Mutating a nanobody against a Campylobacter glycosyltransferase

The target is a glycosyltransferase family A protein from Campylobacter, possibly just one domain of it: MNNFKIGIIVAVYNSYPYIKKCVESLINQTYQNIEICLVNDGSTDKDTLDFLNNVINIDDRIIVINKPNGGAGSARNVGIDYFNNIKANIIGGGVRLCNVCR

The starting nanobody, numbered sequentially along its chain, is: QVQLQESGGGSVQAGGSLRLSCVASGSIGIINLMDWYRQAPGKQRELVAGINDAGKTKYGDFVKGRFTISRDNAKNTVYLQMDSLKPEDTAVYYCAALIRYSPHLYNEYWGHGTQVTVSS

Predicted structure:
């Protein structure tokens, strides 16, 4: 039985408190073998930035990539590049985009 | 905090060569990925080449063996050797780096770009 690691990309831009609910949902799901890549697309609001600074201490499956603002598509591409070029030998279950942050 | 500075751009005739350099400076963590992108007027930015911290390289399909990426870790520098240049290679070339500061924290940085112009 293969327990493949799944990469999850979440684009984040000034989305507190929705990003908190999104992250809580992801860490508490039944399938545990995940890596969560939060791509901060240049957020400027304090609550989003404070959340991102603290979230890396909550669950060791979470990483944060900060990038200059470029829109959700550019944030998604950064996450894809991370998994394809840095984590490719670990992610056997594929990469998924999370749409929970409206 | 971190600055990426491209150099080596300029004008050259078709068939010529240029070598681009990108130097990273500032509060540098571990550089996991360094890429070259290009953007011609009216076109979308596209990947030219990339190199990770293990030395593994990638190239855009249009490169067809004409360009070579390399890095000098001691100087925090990435190079792009461009040979057999064509007018369609005319673009602004940008350096980008993905830099790790901890196991859970990365930042992406971009340079300001350097112009490459290839005349027929």
């Amino acid at each position: 039985m293969n327990n493949f690691k799944i990469g999850i990309i979440v684009a984040v831009y000034n989305s507190y408190p929705y990003i908190k609910k999104c992250v809580e949902s992801l860490i508490n799901q039944t399938y545990q073998n995940i890596e969560i890549c939060l791509v901060n697309d240049g957020s400027t609001d304090k609550d989003t930035l404070d959340f991102l600074n603290n979230v890396i201490n909550i669950d060791d499956r979470i990483i944060v990539i900060n990038k200059p603002n470029g829109g959700a598509g550019s944030a998604r591409n950064v996450g894809i590049d991370y998994f394809n070029n840095i984590k490719a030998n670990i992610i056997g279950g594929g990469v998924r985009l999370c749409n929970v942050c409206r | 905090q971190v600055q990426l500075q491209e150099s080596g751009g300029g004008s050259v005739q078709a068939g010529g060569s240029l070598r681009l350099s990108c130097v990273a400076s500032g509060s540098i963590g571990i550089i996991n990925l360094m890429d070259w992108y290009r953007q011609a007027p009216g076109k979308q930015r596209e990947l030219v080449a990339g190199i990770n911290d293990a030395g593994k390289t990638k190239y855009g399909d249009f490169v067809k063996g004409r360009f070579t990426i390399s890095r000098d870790n001691a100087k925090n520098t990435v190079y792009l050797q461009m040979d057999s240049l064509k007018p369609e290679d005319t673009a602004v070339y940008y350096c980008a780096a993905l830099i790790r500061y901890s196991p859970h924290l990365y930042n992406e940085y971009w340079g300001h770009g350097t112009q490459v112009t290839v005349s027929s």

Nothing here is measured in a lab: all structures and effects on binding are computed predictions.

The first design mutates the nanobody's Leu33 to Tyr in CDR1 and Leu98 to Arg in CDR3, and is computed to be strongly unfavorable. In the parent, the best design so far, these leucines rest against target Asn85 and Ile86 respectively. With the larger replacements, the model cannot place the nanobody reliably, so contacts cannot tell us which mutation is responsible.

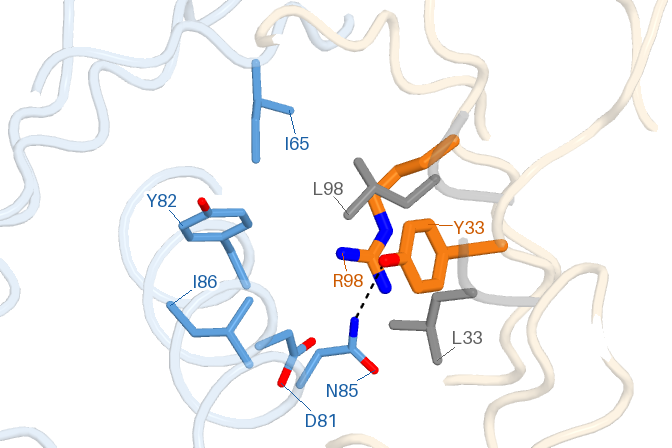
Leu33 to Tyr and Leu98 to Arg near target Asn85 and Ile86, with old side chains gray, new ones orange and target residues blue. These views use one predicted model apiece and draw its polar contacts as dashes; some don't hold up in repeat predictions, and the text doesn't count them.

Leu105 to Ile with Glu108 to Asp, both in CDR3, is also computed to be very unfavorable. Ile105 keeps target Val64 and adds Ile56, while Asp108 retains the backbone hydrogen bond to target Asn66 and the packing on Lys67. Nanobody His104 loses touch with target Ile63, but these small shifts hardly explain so large a drop.

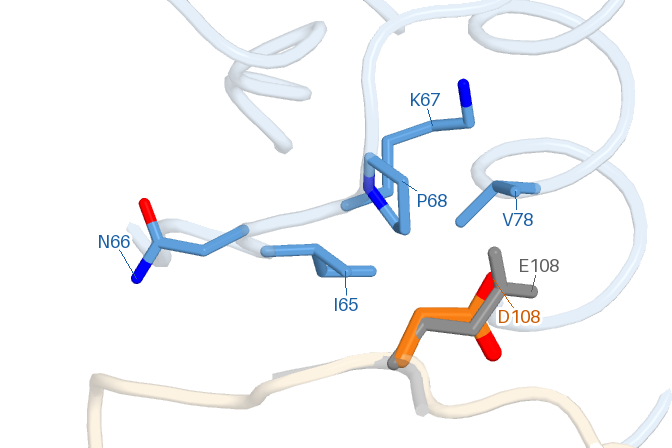
Glu108 to Asp, with target Asn66, Lys67 and Pro68.

Leu98 to Asn, on its own, comes out unfavorable in the calculation. Asn98 still meets target Ile86, which nanobody Leu33 now touches too. A polar amide is probably a poorer partner than leucine for that hydrocarbon side chain.

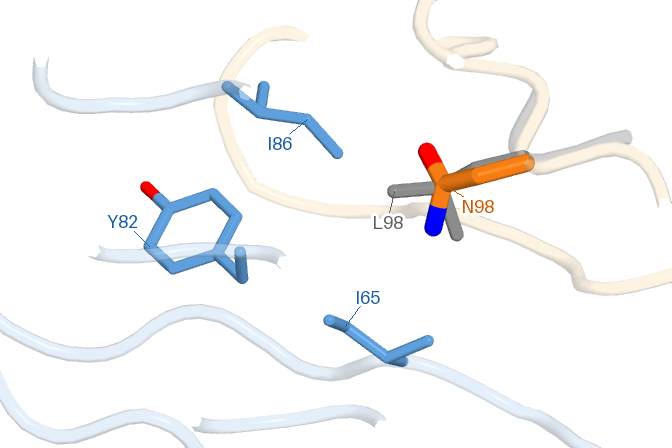
Leu98 to Asn beside target Ile65, Tyr82 and Ile86.

Lys58 to Arg in CDR2, paired with Tyr106 to Trp in CDR3, is computed to be roughly neutral. Arg58 lies against target Asn85 as the lysine does. Trp106 keeps the tyrosine's packing on target Ile63, Ile65 and Tyr82 and its backbone bonds to Val64 and Asn66, and extends to Ile86. Nanobody Leu98 gains target Tyr82 while His104 loses Ile63. The parent stays.

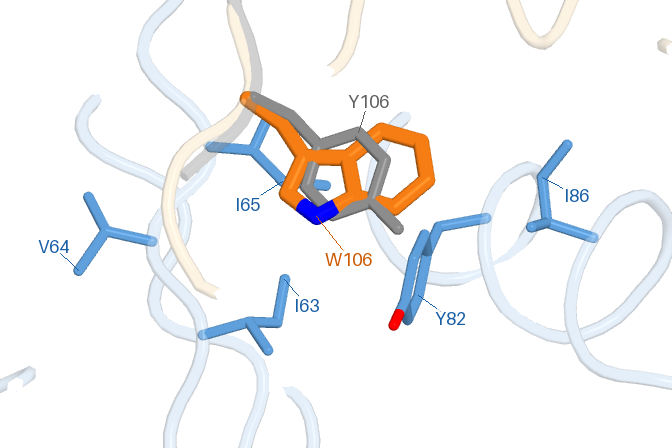
Tyr106 to Trp among target Ile63, Ile65, Tyr82 and Ile86.

Glu108 to Gln is computed to be favorable, and this design becomes the parent. Either residue bonds to the backbone of target Asn66 and packs on Lys67, so the contacts offer no explanation. Glutamine keeps glutamate's length without its charge, and may be cheaper to shield from water at the interface.

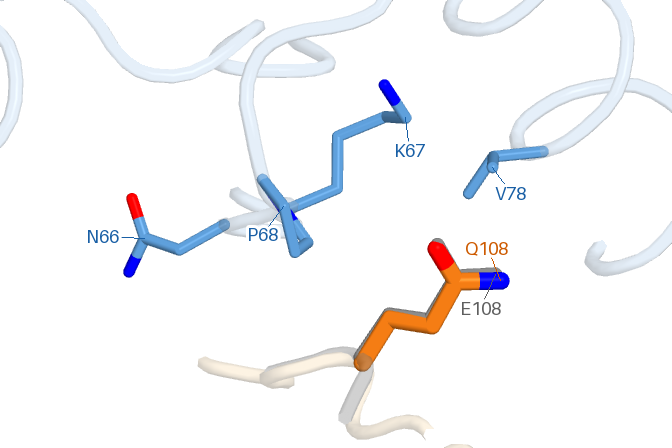
Glu108 to Gln next to target Asn66 and Lys67.

For Lys58 to Leu with Tyr106 to Val, the computed effect is unfavorable. Leu58 gives up target Asn85 and finds no lasting partner. Val106 holds the backbone bonds and target Ile65, but lacks the ring that reaches Ile63 and Tyr82. Nanobody Arg100 gains a hydrogen bond to target Tyr82, apparently too little to offset the lost packing.

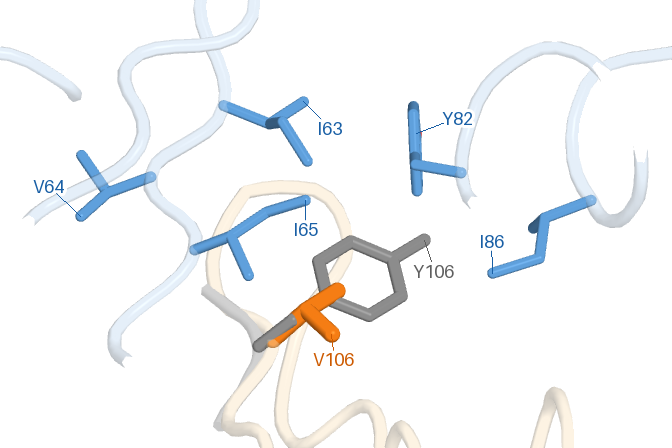
Tyr106 to Val, with target Ile63, Ile65 and Tyr82.

Lys58 to Arg, now alone, is computed to be favorable and is carried forward. The partner remains target Asn85. Arginine's broad, flat tip may cover that amide better than lysine's does, while preserving the positive charge.

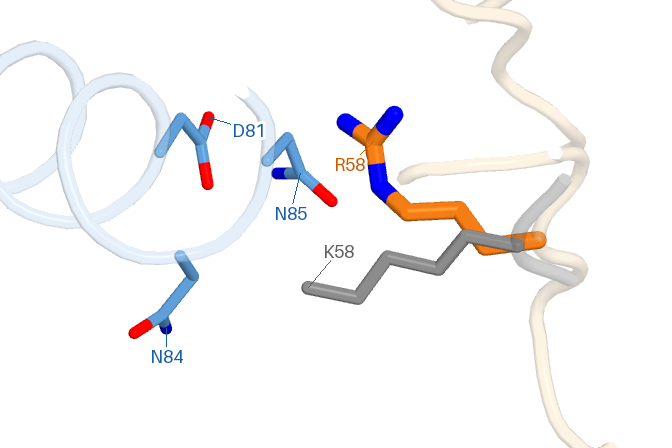
Lys58 to Arg near target Asp81, Asn84 and Asn85.

Asn32 to Asp in CDR1, together with Tyr106 to Trp, gives a favorable computed result, and both join the parent. Position 32 still touches target Ile86, and Trp106 repeats the tyrosine's backbone bonds and its packing on target Ile63, Ile65 and Tyr82. The larger ring may cover this hydrophobic patch more fully. However, it also appears in the earlier neutral pair, and neither mutation is tested alone, so the credit cannot be assigned.

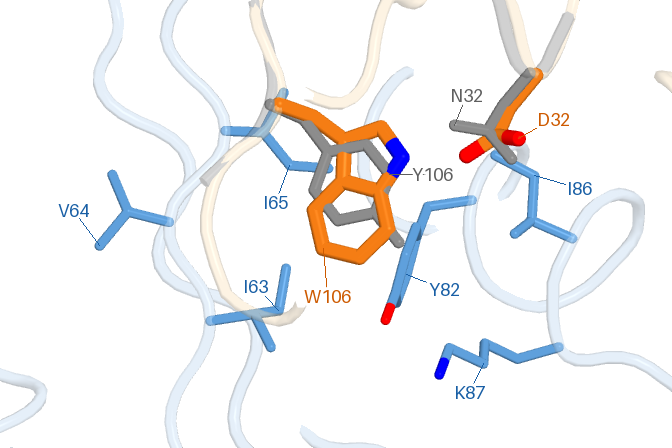
Tyr106 to Trp and Asn32 to Asp, with target Ile63, Ile65, Tyr82, Ile86 and Lys87.

Arg58 to Ser with Leu98 to Ser is computed to be heavily unfavorable. Where the parent's side chains sit against target Asn85 and Ile86, the serines only graze them. Nanobody Lys56 picks up a hydrogen bond to the backbone of target Asn84, but shortening both side chains probably leaves this helix poorly supported.

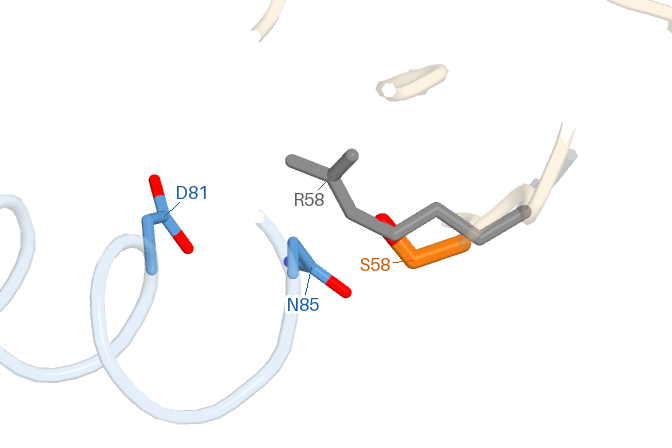
Arg58 to Ser beside target Asp81 and Asn85.

The model rates Arg58 to Gln as unfavorable. Gln58 trades packing on target Asn85 for hydrogen bonds to Asp81 and Asn85, and nanobody Leu33 gains contact with Asp81. New hydrogen bonds need not pay, since polar groups must give up water to form them. Losing a positive charge near the acidic Asp81 may also matter.

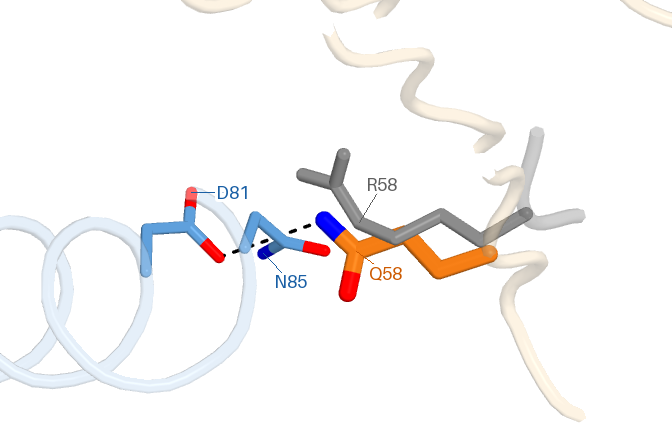
Arg58 to Gln, with target Asp81 and Asn85.

Leu33 to Ile is computed to be unfavorable as well. Ile33 keeps target Asn85 and adds Ile86, which nanobody Trp106 now also reaches. The added contacts do not account for the decline; perhaps a side chain that branches next to the backbone fits less comfortably here.

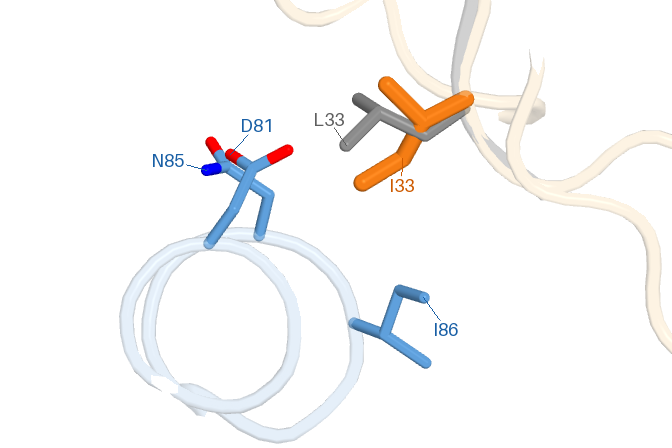
Leu33 to Ile against target Asn85 and Ile86.

With Leu33 to Val, the computed effect is again unfavorable. The shorter side chain leaves target Asn85 for Ile86, and nanobody Trp106 again reaches Ile86. Valine shares isoleucine's early branch, which supports the idea that leucine's shape matters beyond its hydrophobicity.

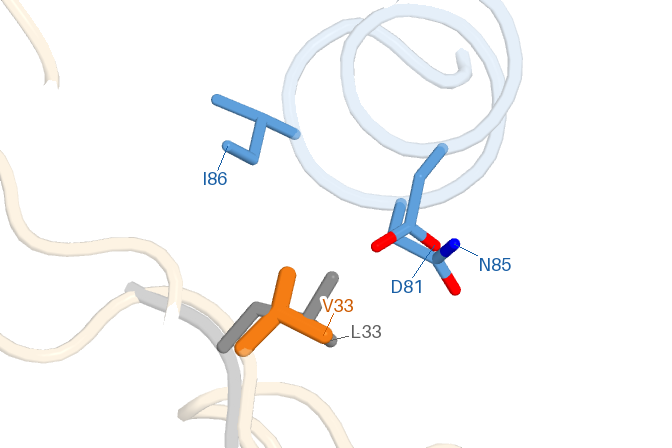
Leu33 to Val near target Asn85 and Ile86.

Leu33 to Lys is computed to be sharply unfavorable. Lys33 loses target Asn85 and lies against Asp81 and Ile86, with no salt bridge evident. Crowding a charge into a spot suited to leucine may cost more than the nearby acid returns.

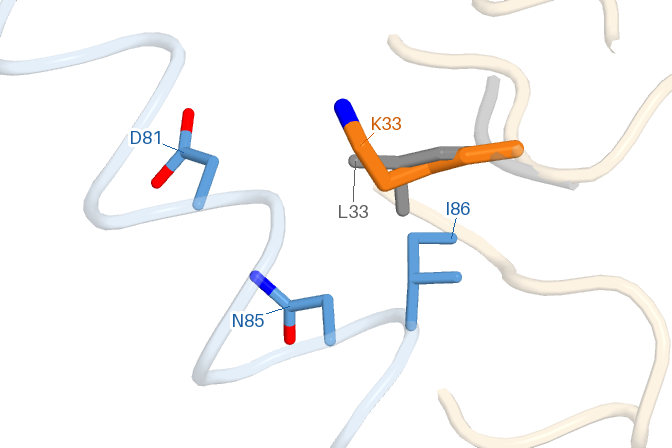
Leu33 to Lys, with target Asp81, Asn85 and Ile86.

Arg58 to Asn proves unfavorable in the model. Asn58 only brushes target Asn85, where arginine packs against it. Like glutamine it is uncharged, and it probably lacks the necessary reach too.

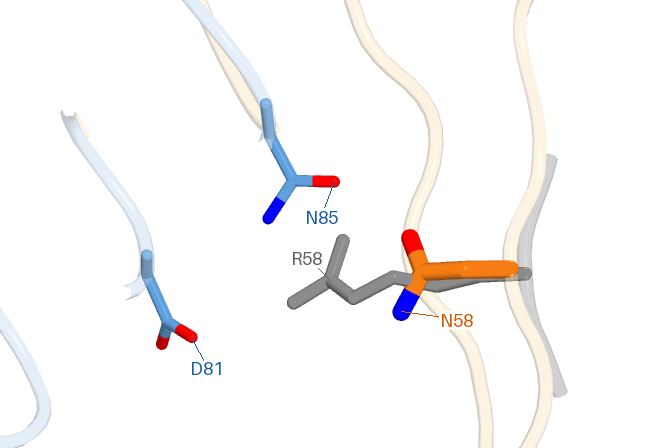
Arg58 to Asn beside target Asp81 and Asn85.

Arg58 to Tyr with Leu98 to Tyr is computed to be unfavorable. Tyr58 keeps target Asn85. Tyr98 spreads from target Ile86 onto Ile65, Val78 and Asp81, hydrogen bonding to that aspartate, while nanobody Leu33 and Trp106 both gain Ile86. The wider footprint does not explain the result, which could reflect crowding at 98, the lost charge at 58, or both.

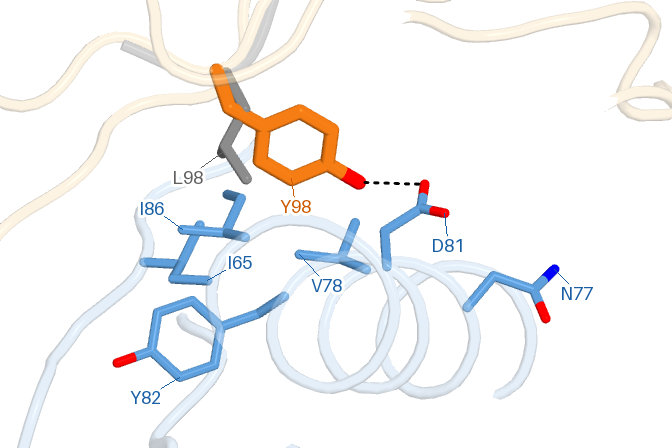
Leu98 to Tyr among target Ile65, Val78, Asp81 and Ile86.

Pro103 to Phe with His104 to Tyr, in CDR3, has a strongly unfavorable computed effect. Phe103, like the proline, scarcely meets target Ile63. Tyr104 preserves the packing on target Ile56, Asp60 and Ile63 and the backbone bond to Val64, but loses histidine's hydrogen bond to the Ile62 backbone. That loss may be the cause, or removing proline may loosen the loop.

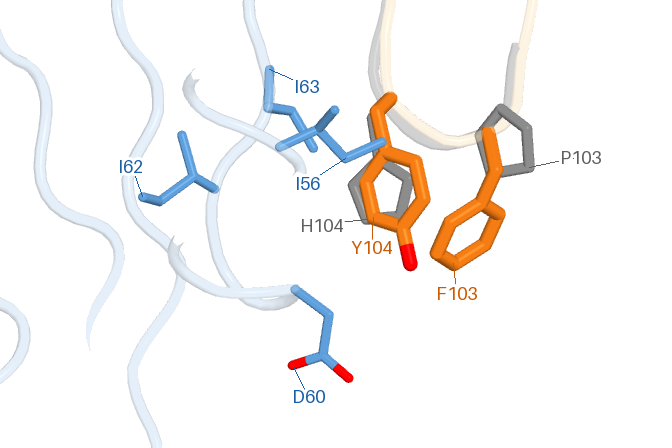
His104 to Tyr and Pro103 to Phe, with target Ile56, Asp60, Ile62 and Ile63.

The best design overall carries Asn32 to Asp, Lys58 to Arg, Tyr106 to Trp and Glu108 to Gln. It is computed to be far more favorable than the start, with a confidently modelled interface: QVQLQESGGGSVQAGGSLRLSCVASGSIGIIDLMDWYRQAPGKQRELVAGINDAGKTRYGDFVKGRFTISRDNAKNTVYLQMDSLKPEDTAVYYCAALIRYSPHLWNQYWGHGTQVTVSS

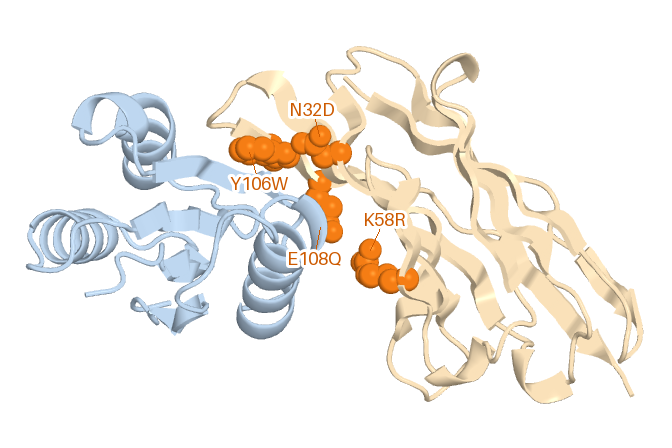
The final complex, with the target pale blue, the nanobody pale orange and side chains that differ from the start as orange spheres.

Against this target, the predictions favor a CDR3 that runs along the strand from Ile62 to Lys67, with nanobody positions 104, 106 and 108 pairing with the backbone of target Val64 and Asn66. The preferred design has histidine at 104 to bond with target Ile62, leucine at 105 over Val64, a large aromatic at 106 over Ile63, Ile65 and Tyr82, and neutral glutamine at 108. Nanobody Asn107 also bonds to target Asn66, and Trp110 covers Pro68, though neither is varied.

On the target's helix, the predictions favor leucine at nanobody positions 33 and 98, against Asn85 and Ile86, and a long, positive arginine at 58, against Asn85. Around them, nanobody Asp32 touches target Ile86, Tyr37 bonds to Asp81 and Asn52 to the Asn85 backbone. Nanobody Asp35 remains close to the like-charged target Asp81, an untested possible weakness. The predictions argue against early branching or positive charge at 33, a polar residue at 98, an uncharged one at 58, and treating extra contacts as evidence of a better fit.